Engineer: The target is a bacterial type II secretion system protein E domain-containing protein: MVGEIRDAETAEIAVQAALTGHLVLSTLHTNDAAGAISRLLEMGVQDYLLSSSLLGVLAQRLVRRLCPACRKEVAFAGLDVTAAELELQNSNGVQNVWEATGCEACNHTGYLGRVGIFELLPATSEICKVIVQRADAGTIRNLAVRQGMRLLRDDGWDKVRQGVTTLAELLRVTREEA

The starting design is a 68-residue minibinder: GNKIFVDVEEDEDSVEVDIKVEDEDDEVVVIFMIKNGKMSLEELVELYIEALEEGLEEDDERRRRHHQ

Here is the predicted structure of the unmutated complex.
């Protein structure tokens, strides 16, 4: 296993370990899953070697989990954000989401613990083809979405609708264009 | 930045993932690489998420005790 990949030398080590049959889980700090692929190529990882060793990329954000003792349902229609601004899917027909309140159980924050939201990009044969072609991150992302990849905001939205976290938390970690 | 320590131990038919969170994590991307691996991407992701949730619970517990 290789820790955080921060430079070309570490990226090369990770690829070599994977090519010799070792499972490699390494981290990068990028905005999304497709961006990680582009970053590895920018660092000098050969596209052919990446395409032959990459299994997938998982982008992750952490959001605060709503306190179950004091969370409160609120009307979605009354919120000061539009689904179009966030590019959320399946927002039609949603009537309520949940809001943080605060109580002694959560030390008055309204949140207790954390949960991950995820975006998984599998290295399908089509994705590997565009990697070898040196496609940009946008092209890679769009292809993955056509193949069914759910974005961070989509996974987060599911958790907002389920009362696991708040829309405010989702906005905090997914406003990448700011 | 946040640090996630991922420890992976692979035996014949098992993989053990241990994740330690030392700081608040804002943006992390995890790269899964292997040539000729025995486990599917889906299986590895499930292991990673389970380990992450355990690591978060341990870190959250530690923060509460320190705060109190």
């Amino acid at each position: 296993m290789v820790g955080e990949i921060r430079d070309a030398e570490t990226a090369e080590i990770a690829v070599q370990a994977a090519l010799t049959g070792h499972l490699v889980l390494s981290t990068l700090h990028t905005n999304d899953a497709a961006g990680a692929i582009s970053r590895l190529l920018e660092m000098g990882v050969q596209d052919y070697l990446l395409s032959s060793s990459l299994l997938g990329v998982l982008a992750q954000r952490l959001v605060r989990r709503l306190c179950p003792a004091c969370r409160k349902e609120v009307a979605f229609a009354g919120l000061d954000v539009t689904a179009a601004e966030l590019e959320l899917q399946n927002s039609n027909g949603v009537q309520n989401v949940w809001e943080a309140t605060g109580c002694e159980a959560c030390n008055h924050t309204g949140y207790l613990g954390r949960v991950g939201i995820f975006e998984l990009l599998p290295a399908t044969s089509e994705i590997c083809k565009v990697i070898v072609q040196r496609a940009d991150a946008g092209t890679i992302r769009n292809l993955a979405v056509r193949q069914g990849m759910r974005l961070l905001r989509d996974d987060g939205w599911d958790k907002v609708r389920q009362g696991v976290t708040t829309l405010a938390e989702l906005l905090r970690v997914t406003r990448e264009e700011a | 930045g946040n640090k996630i320590f991922v420890d992976v131990e692979e035996d014949e038919d098992s993989v053990e993932v241990d994740i330690k969170v030392e700081d608040e994590d804002d943006e992390v991307v995890v790269i899964f690489m292997i040539k000729n691996g025995k486990m599917s991407l889906e299986e590895l992701v499930e292991l990673y998420i389970e380990a992450l949730e355990e690591g978060l619970e341990e870190d959250d517990e530690r923060r509460r005790r320190h705060h109190q």

Where do they meet?

Analyst: All structures and binding changes here are computed, not measured in a lab. The binder's third strand pairs with target backbone along V24 to L28 and L55 to Q60. Its following loop lies by target G21 to L23, and its helix runs across target L58, L120 and F118 toward R114.

Engineer: What happens to binding in the E27T, K35M mutant?

Analyst: It likely stays put. T27 loses the hydrogen bond to target H29, and M35 leaves target A18 and L19 for L55. The start remains the incumbent, our best so far.

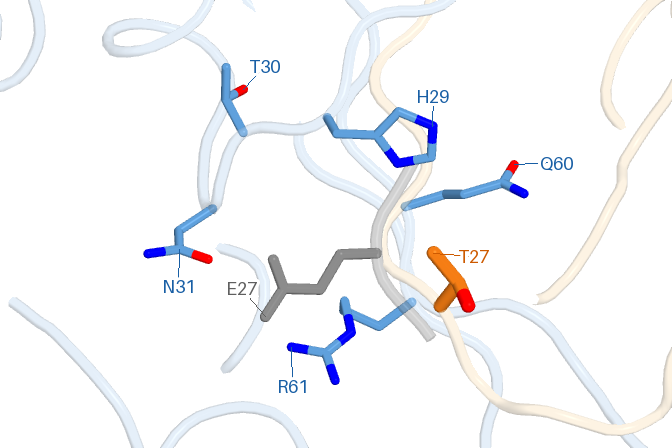
E27T near target H29 and R61, with the old side chain gray, the new one orange and target residues blue. The close-ups each come from a single predicted structure, whose polar contacts are dashed; a bond that most other predictions lack is treated as absent in the text.

Engineer: How's binding affected by D25G with F32I?

Analyst: It isn't, really, in the prediction. Binder D25 had little contact to lose. F32 lay against target L25, G56 and L58, while I32 finds other hydrophobic partners in L28, L40 and V57, which may compensate.

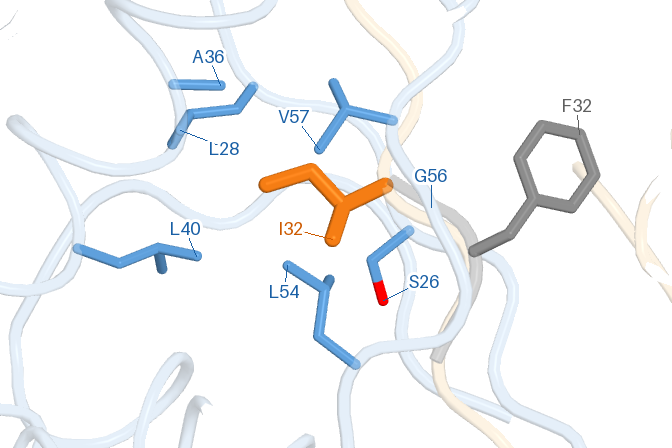
F32I near target L28, L40 and V57, with the old binder overlaid on the new pose.

Engineer: Would V6L with F32L help or hurt the interaction?

Analyst: Neither, as modelled. L6 additionally reaches target V2, and L32 settles where isoleucine did. The start stays.

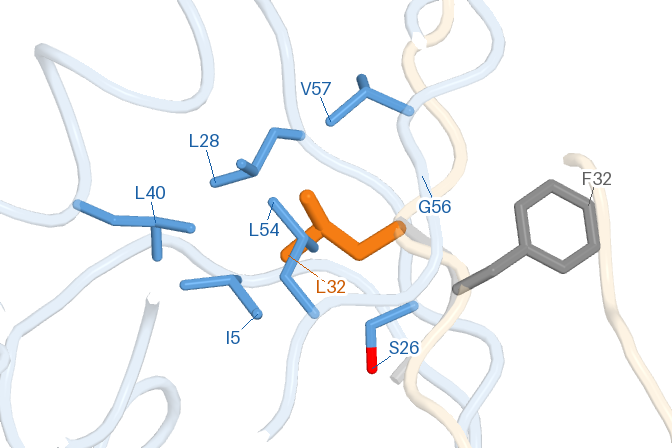
F32L beside target S26, L28 and L40.

Engineer: Would swapping the incumbent for the E27Y, M33F mutant improve our hit?

Analyst: No, it's a predicted lateral change. Y27 still touches target R61 but drops the H29 bond. F33 adds target A18 and L50, while binder K35 loses its backbone bond to A18, perhaps offsetting that.

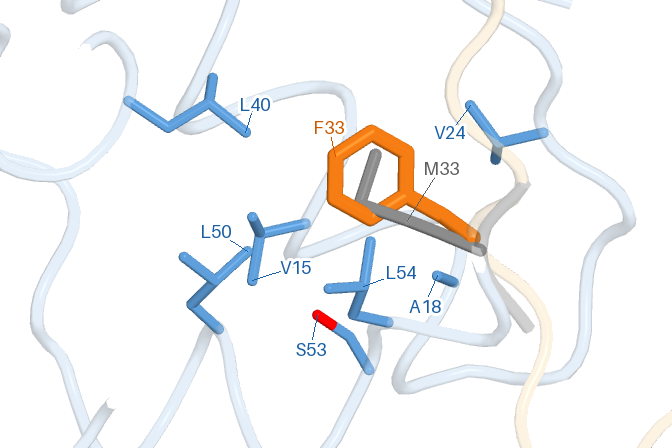
M33F among target A18, V24 and L50.

Engineer: What happens to binding with I34W and L56I?

Analyst: It likely goes up. In the binder's loop, W34 keeps isoleucine's contacts, reaches target L55 and hydrogen-bonds to the G21 backbone. I56 touches target L62 and R114 as leucine did. Tryptophan's broad ring and NH donor are the plausible cause, though neither mutation is isolated. Both carry forward.

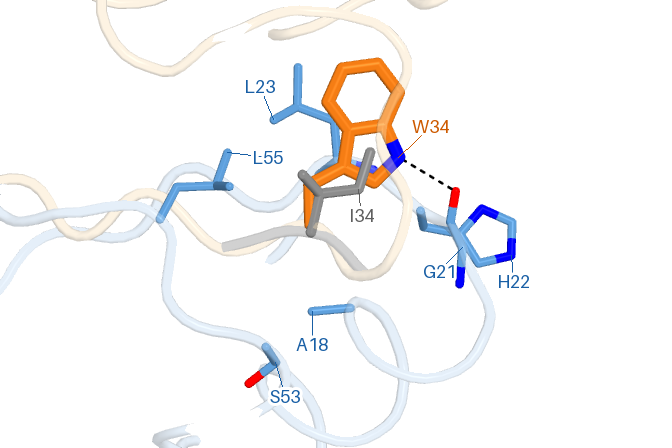
I34W beside target G21, H22, L23 and L55.

Engineer: How's binding affected by V21K with F32R?

Analyst: Very negatively, by prediction. K21 leans on target L62, but R32 gives up phenylalanine's packing and its backbone bonds to target L55 and G56, and the binder shifts. A charge probably suits this hydrophobic patch poorly.

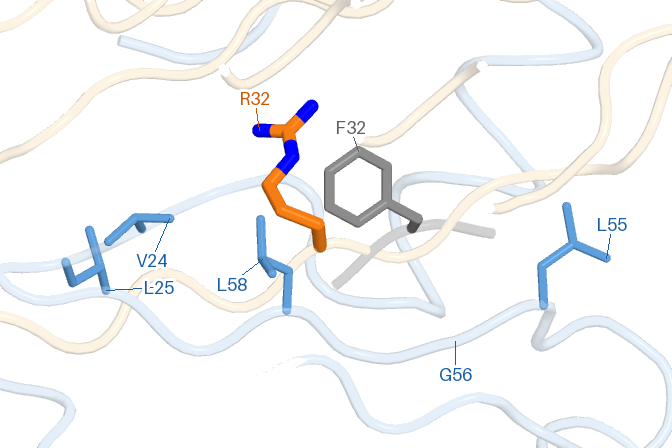
F32R near target L25, G56 and L58.

Engineer: Would E10L with V28Y help or hurt?

Analyst: Neither is expected. On the binder's first strand, L10 picks up target L23 as V8 loses it. Y28 repeats valine's contacts with target T27 and Q60. We keep the incumbent.

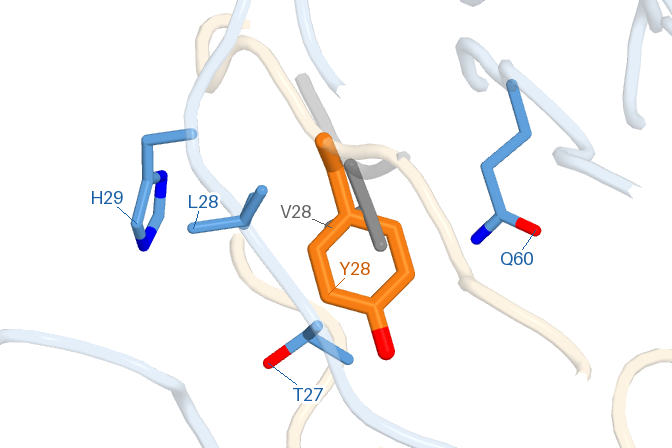
V28Y beside target T27 and Q60.

Engineer: Would switching to the D25M, D60E mutant improve our hit?

Analyst: Yes, a predicted improvement. Binder loop position 25, previously without a steady partner, now rests on target T27 and makes a backbone hydrogen bond to Q60. In the helix, E60 trades aspartate's salt bridge and hydrogen bond with target R114 for contact with G113. The loop's gain may outweigh that loss. Both mutations join the incumbent.

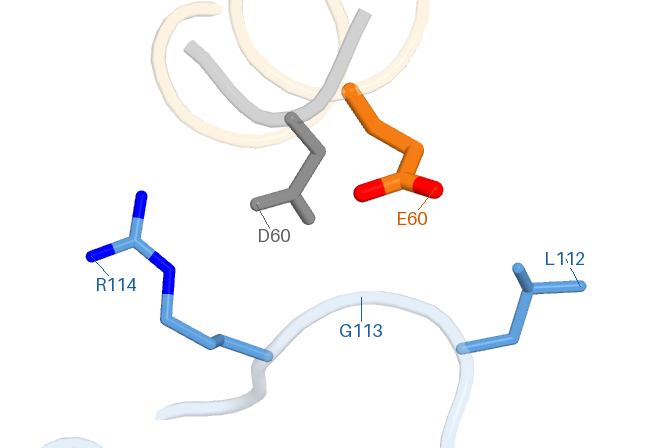
D60E near target G113 and R114.

Engineer: What happens to binding with E27F and F32Q?

Analyst: It likely goes down. F27 loses the salt bridge to target R61, and Q32 leaves target L25 and L58 to hydrogen-bond with S53 as the binder repositions. Either loss could be responsible.

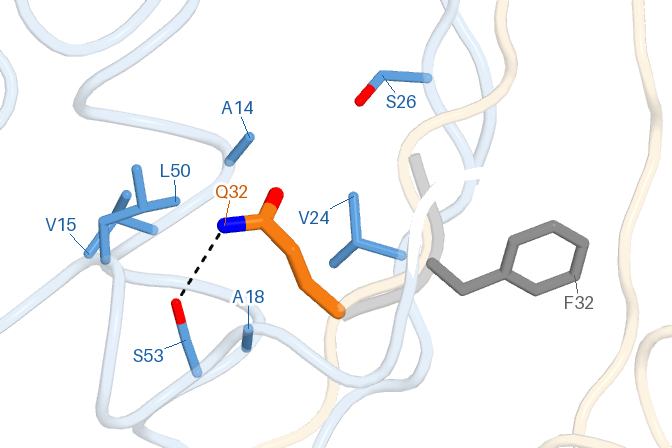
F32Q near target V24 and S53.

Engineer: How's binding affected by E24D with E27Y?

Analyst: Negatively, as modelled. The shorter D24 loses its salt bridge to target R114. Y27 reaches target R172 and V173 but cannot pair charges with R61. The new contacts apparently don't repay the lost bridges.

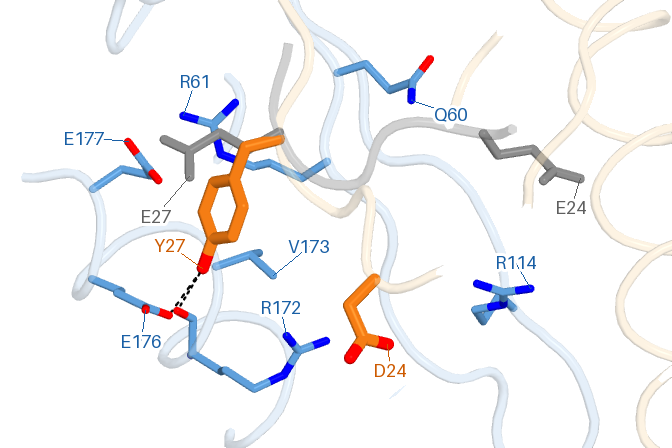
E27Y and E24D with target R61, R114, R172 and V173.

Engineer: Would F32T with I49M help or hurt?

Analyst: Hurt, the prediction says. M49 keeps the helix against target F118. T32 hydrogen-bonds to target S26, but the ring's packing is gone and the binder moves. Threonine may be too small and polar here.

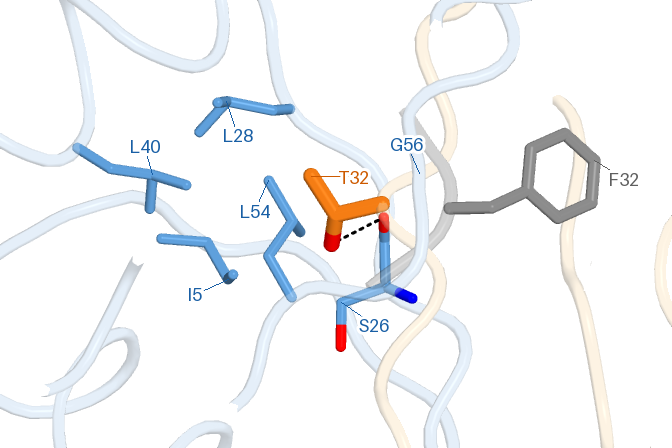
F32T near target S26 and L28, with the old binder overlaid on the new pose.

Engineer: Would the V29T, W34Q mutant improve on the incumbent?

Analyst: No, a predicted setback. T29 gains a hydrogen bond to target T30 but loses A36 and V57. Q34 keeps the bond to target G21 yet no longer packs against G21 or L55. Both shed nonpolar contact, a likely cost.

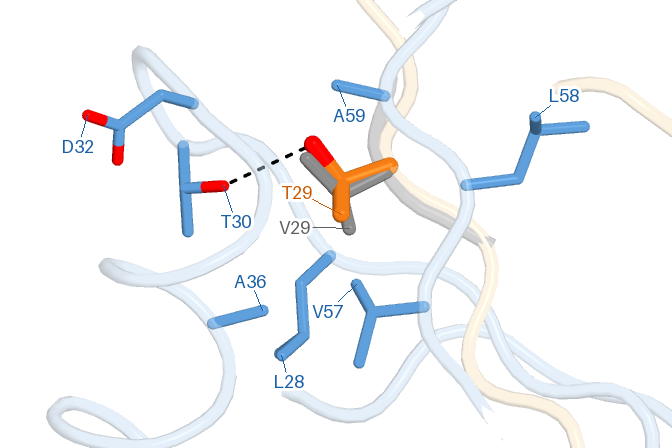
V29T among target T30, A36, V57 and A59.

Engineer: What happens to binding with D26M and W34I?

Analyst: It likely goes down sharply. M26 loses the salt bridge to target R114 and backbone pairing with L62. Restoring I34 gives up target G21 and H22. Both may contribute.

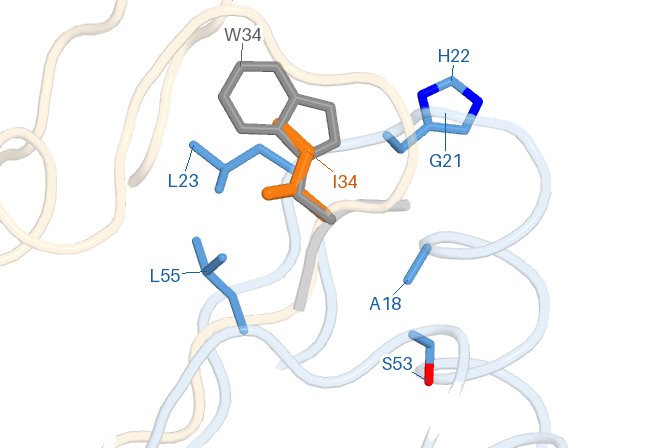
W34I beside target G21, H22 and L23.

Engineer: How's binding affected by E27D with M33L?

Analyst: Hardly at all, as computed. D27 preserves the salt bridge to target R61, and L33 fills methionine's pocket by target A14, V24 and L54. Similar chemistry seems to suffice, and the incumbent stays.

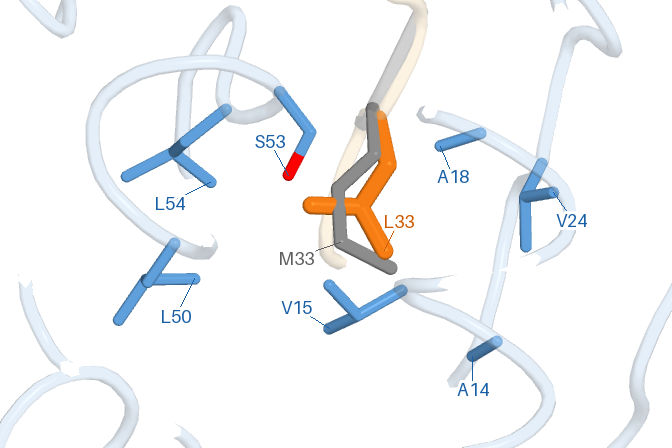
M33L among target A14, V24 and L54.

Engineer: Would W34N with I56Y help or hurt?

Analyst: It's predicted to hurt badly. The short N34 loses target G21 and H22, while Y56 retains target L62 and R114. That points to the missing tryptophan, without clearing the bulkier tyrosine.

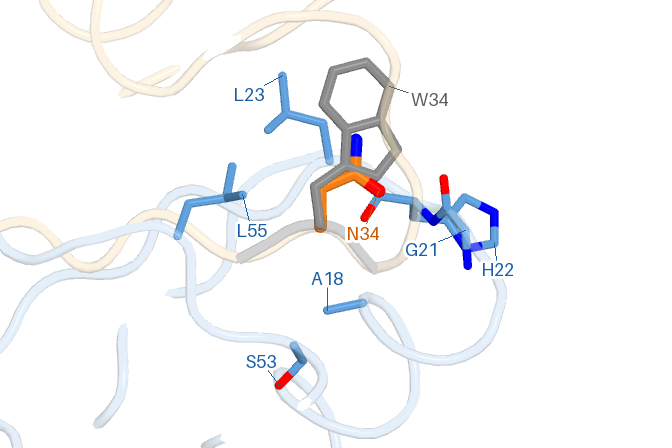
W34N near target G21, H22 and L55.

Engineer: Would moving to the I19F, W34L mutant improve our hit?

Analyst: No, a large predicted setback. F19 gains contact with target L25, while the binder's first strand loses packing there and on L23. L34 touches the same residues as tryptophan but has no side-chain donor for target G21, so hydrophobicity alone may not suffice.

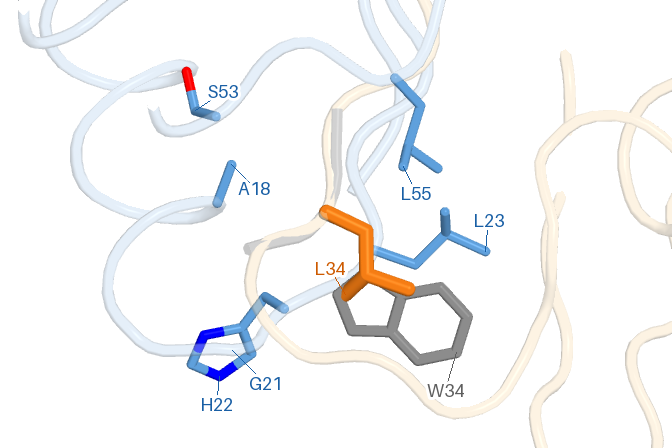
W34L beside target G21, L23 and L55.

Engineer: What happens to binding with E27D and L44R?

Analyst: It likely falls steeply. R44 puts a charge from the helix against target L23 and L55, the binder shifts, and D27 only grazes target R61. Since E27D was tolerated alongside M33L, arginine is the likelier cause.

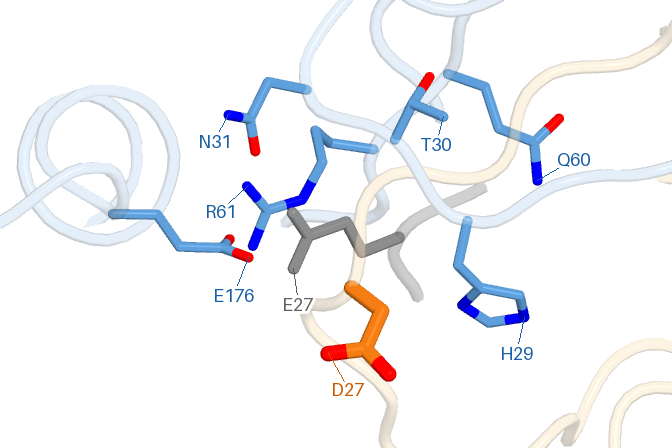
E27D near target H29, Q60 and R61.

Engineer: How's binding affected by F32H with I49M?

Analyst: Very negatively, in the prediction. M49 again holds target F118, but H32 leaves target L25 and L58 for the L28 and L40 side in an altered pose. With I49M common to both mutants, histidine fares worse than threonine, a gap the contacts don't explain.

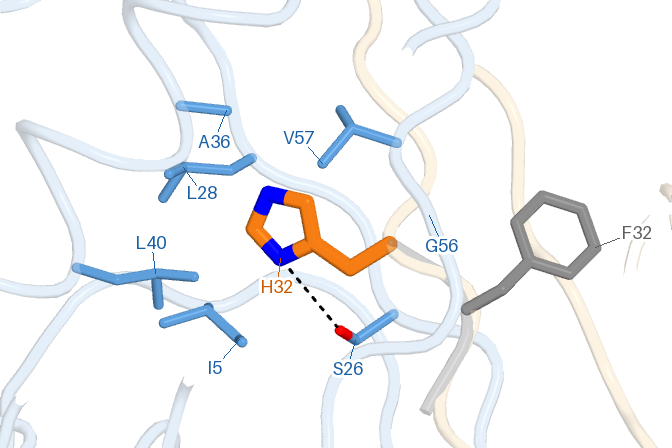
F32H among target L28, A36 and L40.

Engineer: Which design comes out best?

Analyst: The incumbent with D25M, I34W, L56I and D60E, predicted to bind far better than the start: GNKIFVDVEEDEDSVEVDIKVEDEMDEVVVIFMWKNGKMSLEELVELYIEALEEGIEEDEERRRRHHQ

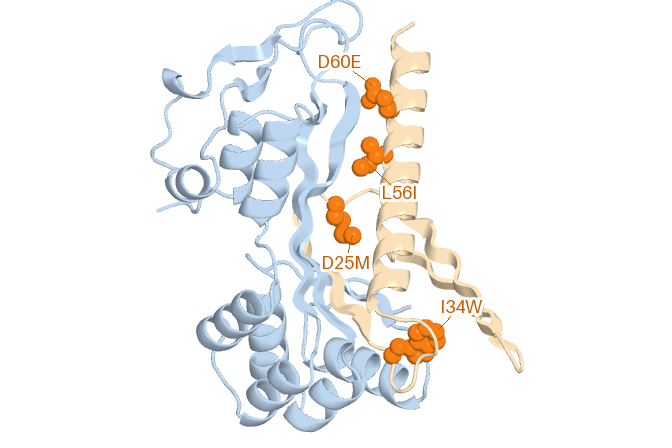
The final complex, with the target pale blue, the binder pale orange and side chains changed from the start as orange spheres.

Engineer: What does this target want from a binder?

Analyst: The predictions favor a hydrophobic strand at binder positions 28 to 33, paired with the target's backbone. Position 32 suits phenylalanine, with isoleucine and leucine tolerated in the starting design, and 33 accepts methionine, leucine or phenylalanine. At 34 they favor tryptophan, which combines broad packing with a hydrogen bond to target G21.

Before the strand, they favor binder M25 flanked by acidic E24, D26 and E27, which pair with target R114 and R61. The helix supplies L41, L44, V45 and I49 to cover the target's nonpolar surface. They disfavor polar or charged side chains at binder 32, arginine at 44, smaller replacements for W34 and loss of the loop's salt bridges. Because the mutations come in pairs, each preference is an inference.